The target is a bacterial ABC transporter.

Target sequence: MLRASSLSRSYNIGVSRLSVLRELNLNIKRQEKLFLRGASGAGKSTLLYTLAGLERPDSGSVEIDGKSLYALSHTEQTKFRNTKIGYVFQNYFLLPDLNAVENVVIPSLISGSKDNKERAIEILTKVGLGNRLRHRPSELSGGEQQRVAIARALINDPEIVFADEPTGNLDSSTGGELIETLMKLVDENKKTLIVVTHDAKLAELGDRELLLADGRIMD

Starting minibinder: SKEEFREIAINVYENFLEQVPVKILKGLFDEAIEDIRELREELSDSEEVVELADALIKIIEEYREKGASNEEILKEFMKKLREYFMKLLEEYR

All structures and binding effects described here are computed, and none has been measured.

The first mutant combines P21->D and K26->R in the binder, and the modelled interaction gets weaker. D21 still meets target F93 as the proline did, but places a charge beside that ring. R26 keeps the hydrogen bond to target T46 while losing the lysine's links to Y11, Y49 and E55. Either change could be responsible, and the starting design remains the current lead.

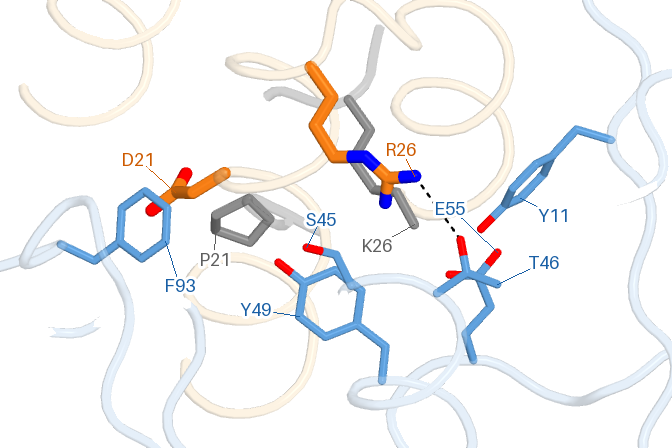
K26->R and P21->D near target Y11, T46, Y49, E55 and F93, with old side chains gray, new ones orange and target residues blue. Only one of the repeated predictions is pictured each time, with dashes for its possible hydrogen bonds; the text goes by what most predictions agree on, which may be fewer bonds.

With E18->L and R93->H, the modelled interaction stays about the same. L18 lies against target Y87 and F89 just as the glutamate did, suggesting that this spot needs no charge. H93, at the binder's tail, gives up a salt bridge to target E102. Neither change is kept.

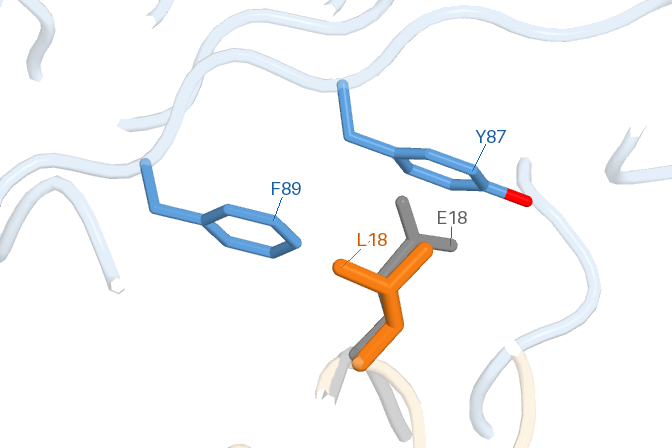
E18->L beside target Y87 and F89.

Y13->E with Y92->F is computed to be roughly neutral. In the binder's first helix, E13 retains the tyrosine's contact with target I106 and P107 but lets go of I110, while F92 only grazes target L109. These losses appear tolerable, and the current lead stands.

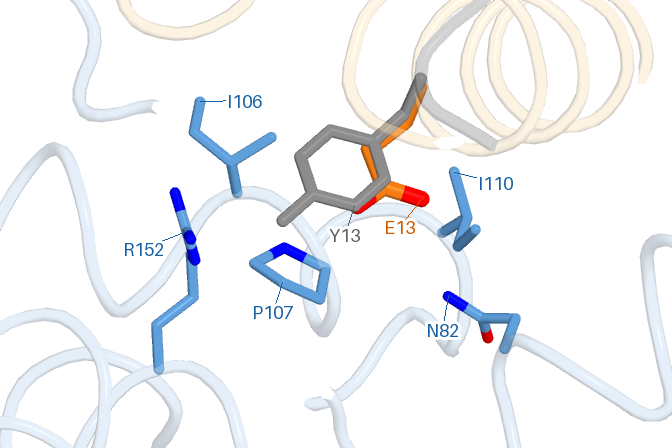
Y13->E with target I106, P107 and I110.

The pair Q19->I and P21->W is computed to be unfavorable and is dropped. Both residues reach more of the target: I19 adds R81 to L54, and W21 adds F89 to F93. However, binder E18 loses target F89 and binder M78 loses target F93, so the bulky tryptophan may be displacing its neighbors.

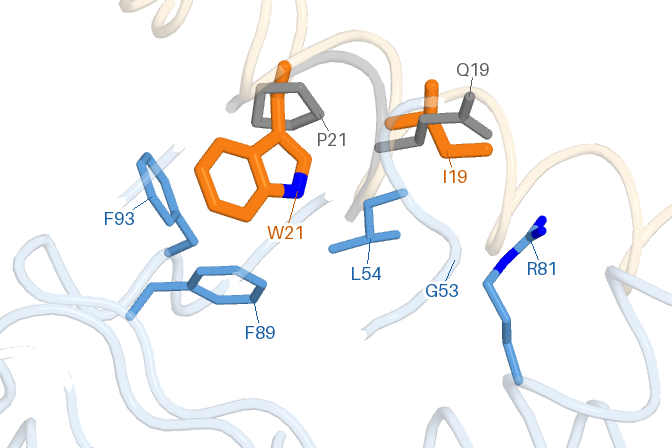
Q19->I and P21->W among target L54, R81, F89 and F93.

M78->F together with M86->K makes the modelled interaction stronger, and this mutant becomes the current lead. In the binder's fourth helix, M78 touched target F93 and L95. F78 keeps only F93, though one aromatic ring may fit well against another. Position 86 just brushes target L98 before and after, and binder L88 now reaches target I110. The gain cannot be assigned to either change alone.

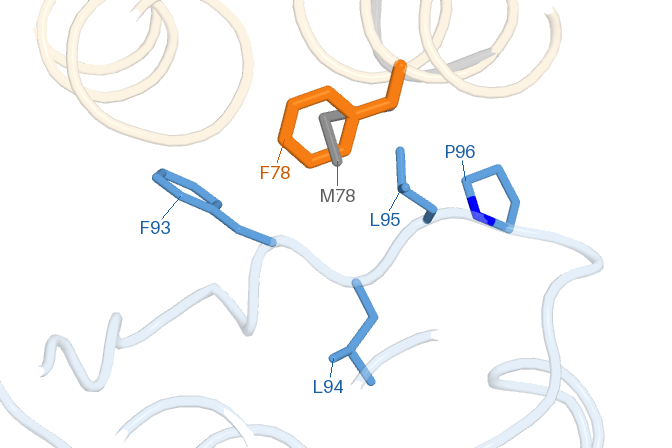
M78->F next to target F93, L94, L95 and P96.

The modelled interaction weakens with E14->R and L89->I, so both are discarded. R14 hydrogen-bonds to target N82, as the glutamate did, but loses contact with target R81, whose positive charge plausibly repels it. The branched I89 stays near target E102 and I106 but no longer reaches L98.

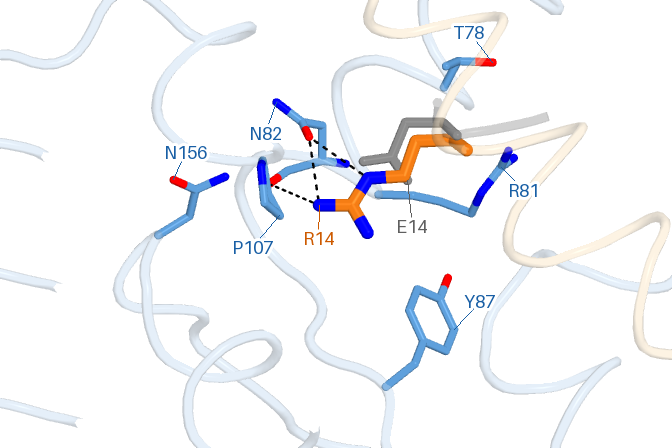
E14->R near target T78, R81 and N82.

R6->H and L39->M leave the modelled interaction essentially unchanged and are not carried forward. H6 still touches target I110 and trades the arginine's contact with G112 for a hydrogen bond to the I110 backbone. Binder L39 had only a faint contact with target H74, so little is lost when methionine drifts from it.

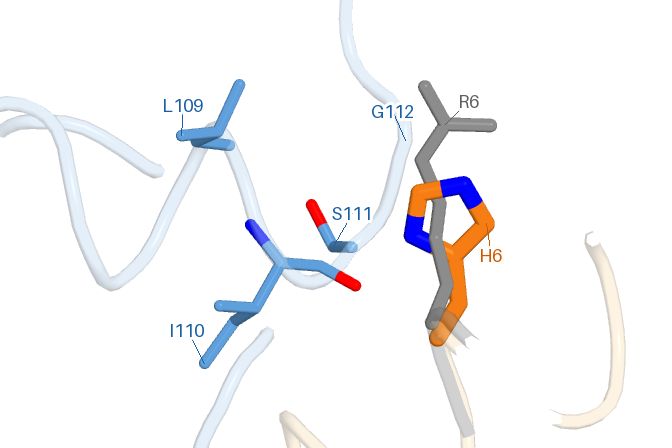
R6->H beside target L109, I110, S111 and G112.

A9->M with F85->W is computed to be strongly unfavorable and is set aside. M9 meets target L109 in place of I110, while W85 keeps the phenylalanine's partners, target L95 and I106. Along the first helix, binder N11, Y13 and E14 lose contacts with target T78, I110 and R81, respectively. The added bulk may shift this helix on the target.

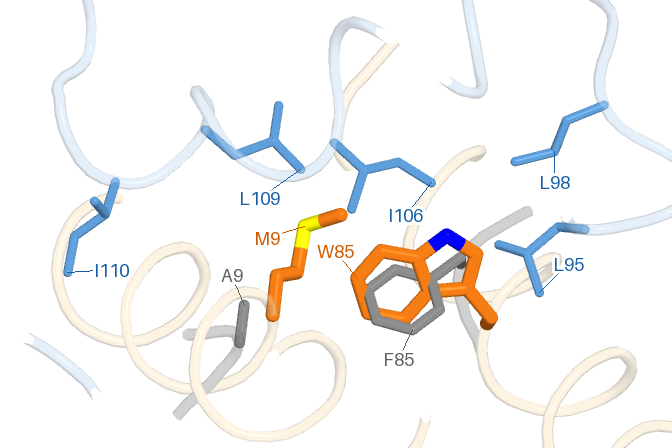
F85->W and A9->M against target L95, L98, I106, L109 and I110.

F85->L on its own makes the modelled interaction much weaker, and the current lead keeps F85. The phenylalanine spans target L95 and I106, whereas leucine reaches only L95. Hydrophobic character alone seems insufficient here without the reach of the ring.

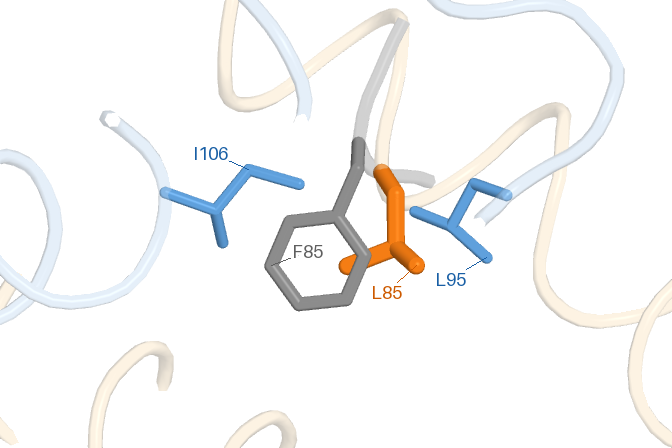
F85->L with target L95 and I106.

The single change N11->M is computed to be favorable and joins the current lead. The asparagine hydrogen-bonded to target T78, while methionine lies along H74, T75 and T78 on the same target helix. Covering that surface with a flexible nonpolar chain appears to be worth more than the hydrogen bond.

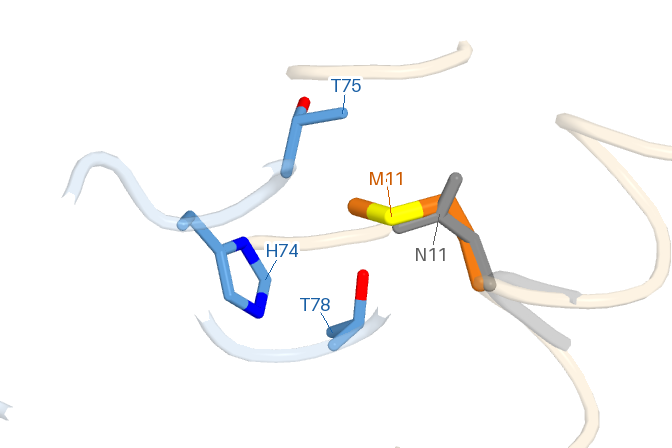
N11->M along target H74, T75 and T78.

With M11->F, the modelled interaction gets far weaker, so methionine stays. The ring touches target T75 and T78 but misses H74. Binder R6 and A9 also lose target I110, and binder E7 loses its salt bridge to target K79. A rigid ring probably fits poorly here and pushes the start of the helix away.

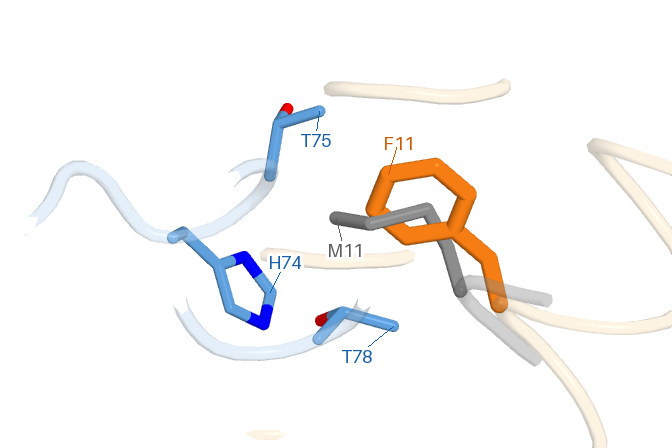
M11->F at target H74, T75 and T78.

Combining E42->T and F85->V is computed to be unfavorable, and the current lead is unchanged. T42, in the binder's second helix, keeps a hydrogen bond to target H74 but loses the glutamate's packing against it. V85 touches target L95 without reaching I106. That echoes the leucine result, although the threonine may also contribute.

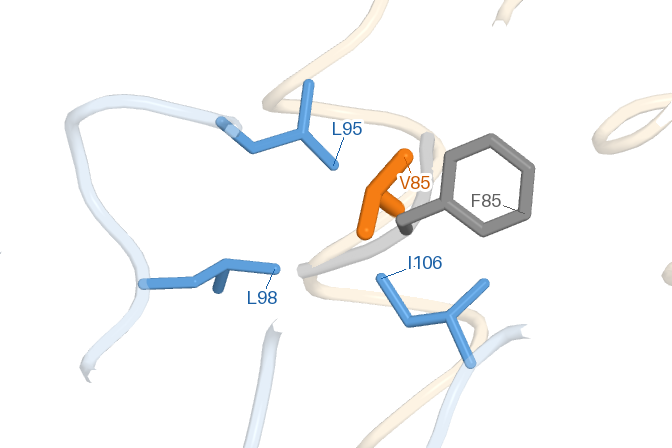
F85->V near target L95, L98 and I106.

F78->I and L81->F weaken the modelled interaction, and neither is retained. I78 contacts target L95 as well as F93, but gives up the aromatic pairing. F81 only skims L95, against which the leucine rested. Farther away, binder E14 loses its salt bridge to target R81, so the cost may not be purely local.

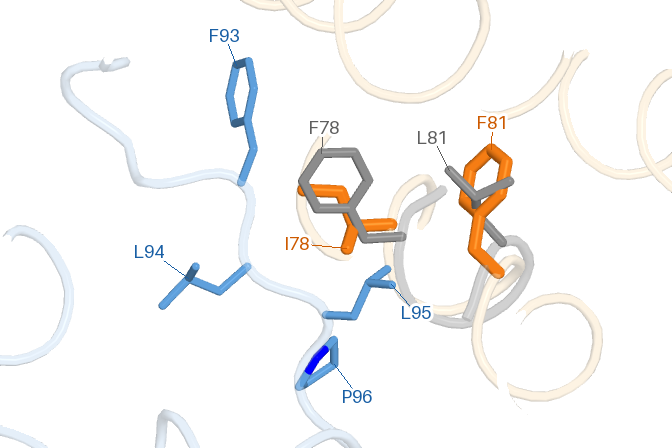
F78->I and L81->F around target F93, L94, L95 and P96.

The modelled interaction strengthens with E7->R and N15->D, making this mutant the current lead. D15 preserves the asparagine's hydrogen bond to target H74 and adds a salt bridge to R81. R7 gives up the glutamate's salt bridge to target K79 and rests against T75. The new charge pair at R81 is a plausible source of the gain, but neither change is tested alone.

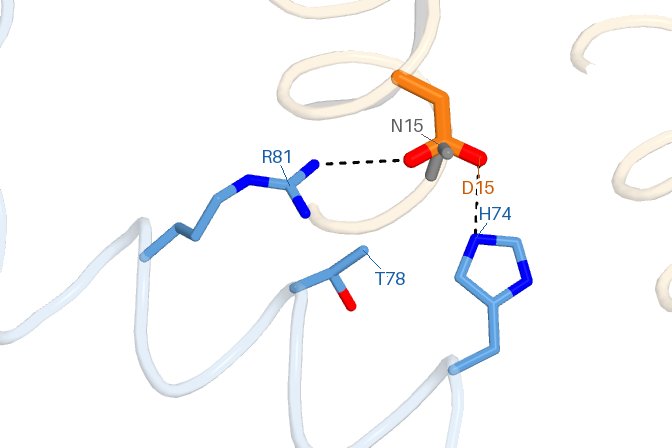
N15->D with target H74, T78 and R81.

K26->Q with R93->K makes no clear difference to the modelled interaction, and the current lead stays. Q26 keeps the lysine's hydrogen bonds to target Y11 and T46 and its contact with Y49. It loses S45 and replaces the salt bridge to E55 with a hydrogen bond, suggesting that the charge is dispensable. Binder R93 was by now hardly touching target E102, and K93 has no lasting contact.

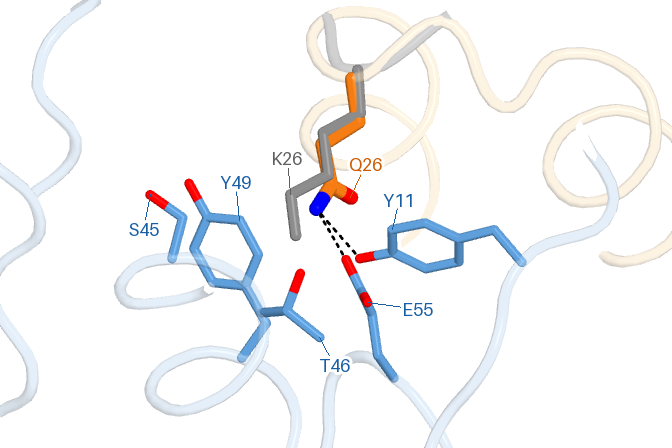
K26->Q among target Y11, S45, T46, Y49 and E55.

I10->Y alone is computed to be highly unfavorable and is rejected. The isoleucine sits among target T78, N82 and I110, whereas tyrosine leaves T78 and extends to S111. Binder E14 loses a backbone hydrogen bond with target R81, and binder L88 loses target I110. The ring seems too large for this recess.

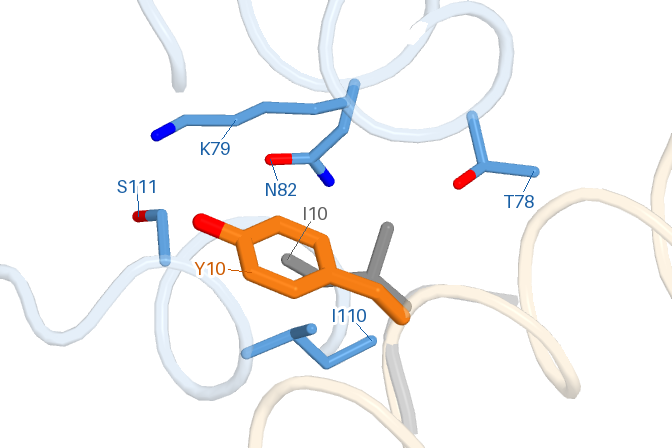
I10->Y amid target T78, N82, I110 and S111.

I10->L paired with R82->L gives a weaker modelled interaction and is not adopted. L10 keeps target N82 and I110 but exchanges T78 for K79. L82 stays beside target P96 and D97, moves from L95 to L98, and cannot form the arginine's salt bridge to D97. Either the altered shape or the lost charge could account for the result.

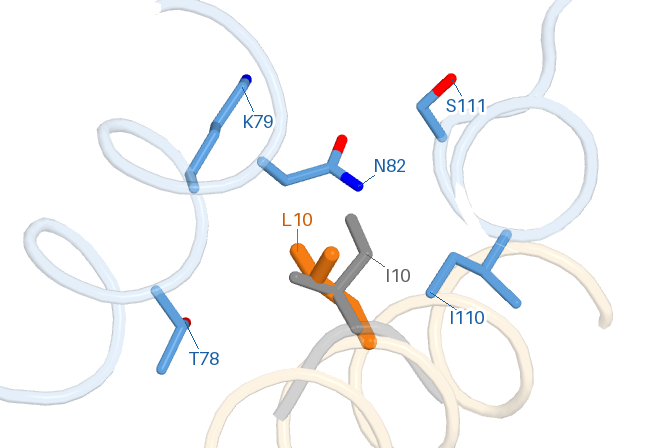
I10->L near target T78, K79, N82 and I110.

The best design overall carries E7->R, N11->M, N15->D, M78->F and M86->K. Its modelled interaction is far stronger than that of the starting design, and its interface is predicted with confidence.

Final sequence: SKEEFRRIAIMVYEDFLEQVPVKILKGLFDEAIEDIRELREELSDSEEVVELADALIKIIEEYREKGASNEEILKEFFKKLREYFKKLLEEYR

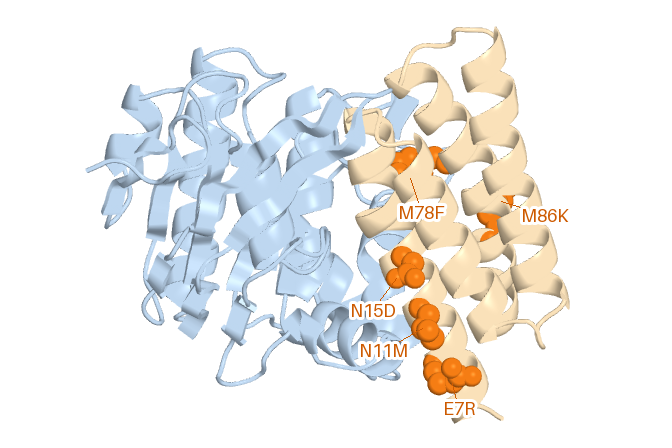
The whole final complex, with the target pale blue, the binder pale orange and side chains that differ from the start as orange spheres.

Against this target, the predictions favor closely fitted nonpolar side chains on the binder's first and fourth helices. Single changes give the clearest evidence: phenylalanine at binder position 85 to span target L95 and I106, isoleucine at 10 among target T78, N82 and I110, and flexible methionine at 11 along target H74, T75 and T78. Paired changes suggest phenylalanine at binder 78 against target F93, acids at 14 and 15 facing target R81, and arginine at 82 facing target D97. At binder 26, lysine or glutamine can link target Y11, T46, Y49 and E55. Binder positions 6, 13, 18, 39, 92 and 93 appear more forgiving.

The predictions argue most firmly against aromatic rings at binder 10 or 11 and a smaller side chain at 85. With less certainty, they also disfavor added bulk at 9, 21, 81 or 85, aspartate at 21, and arginine at 14 or 26.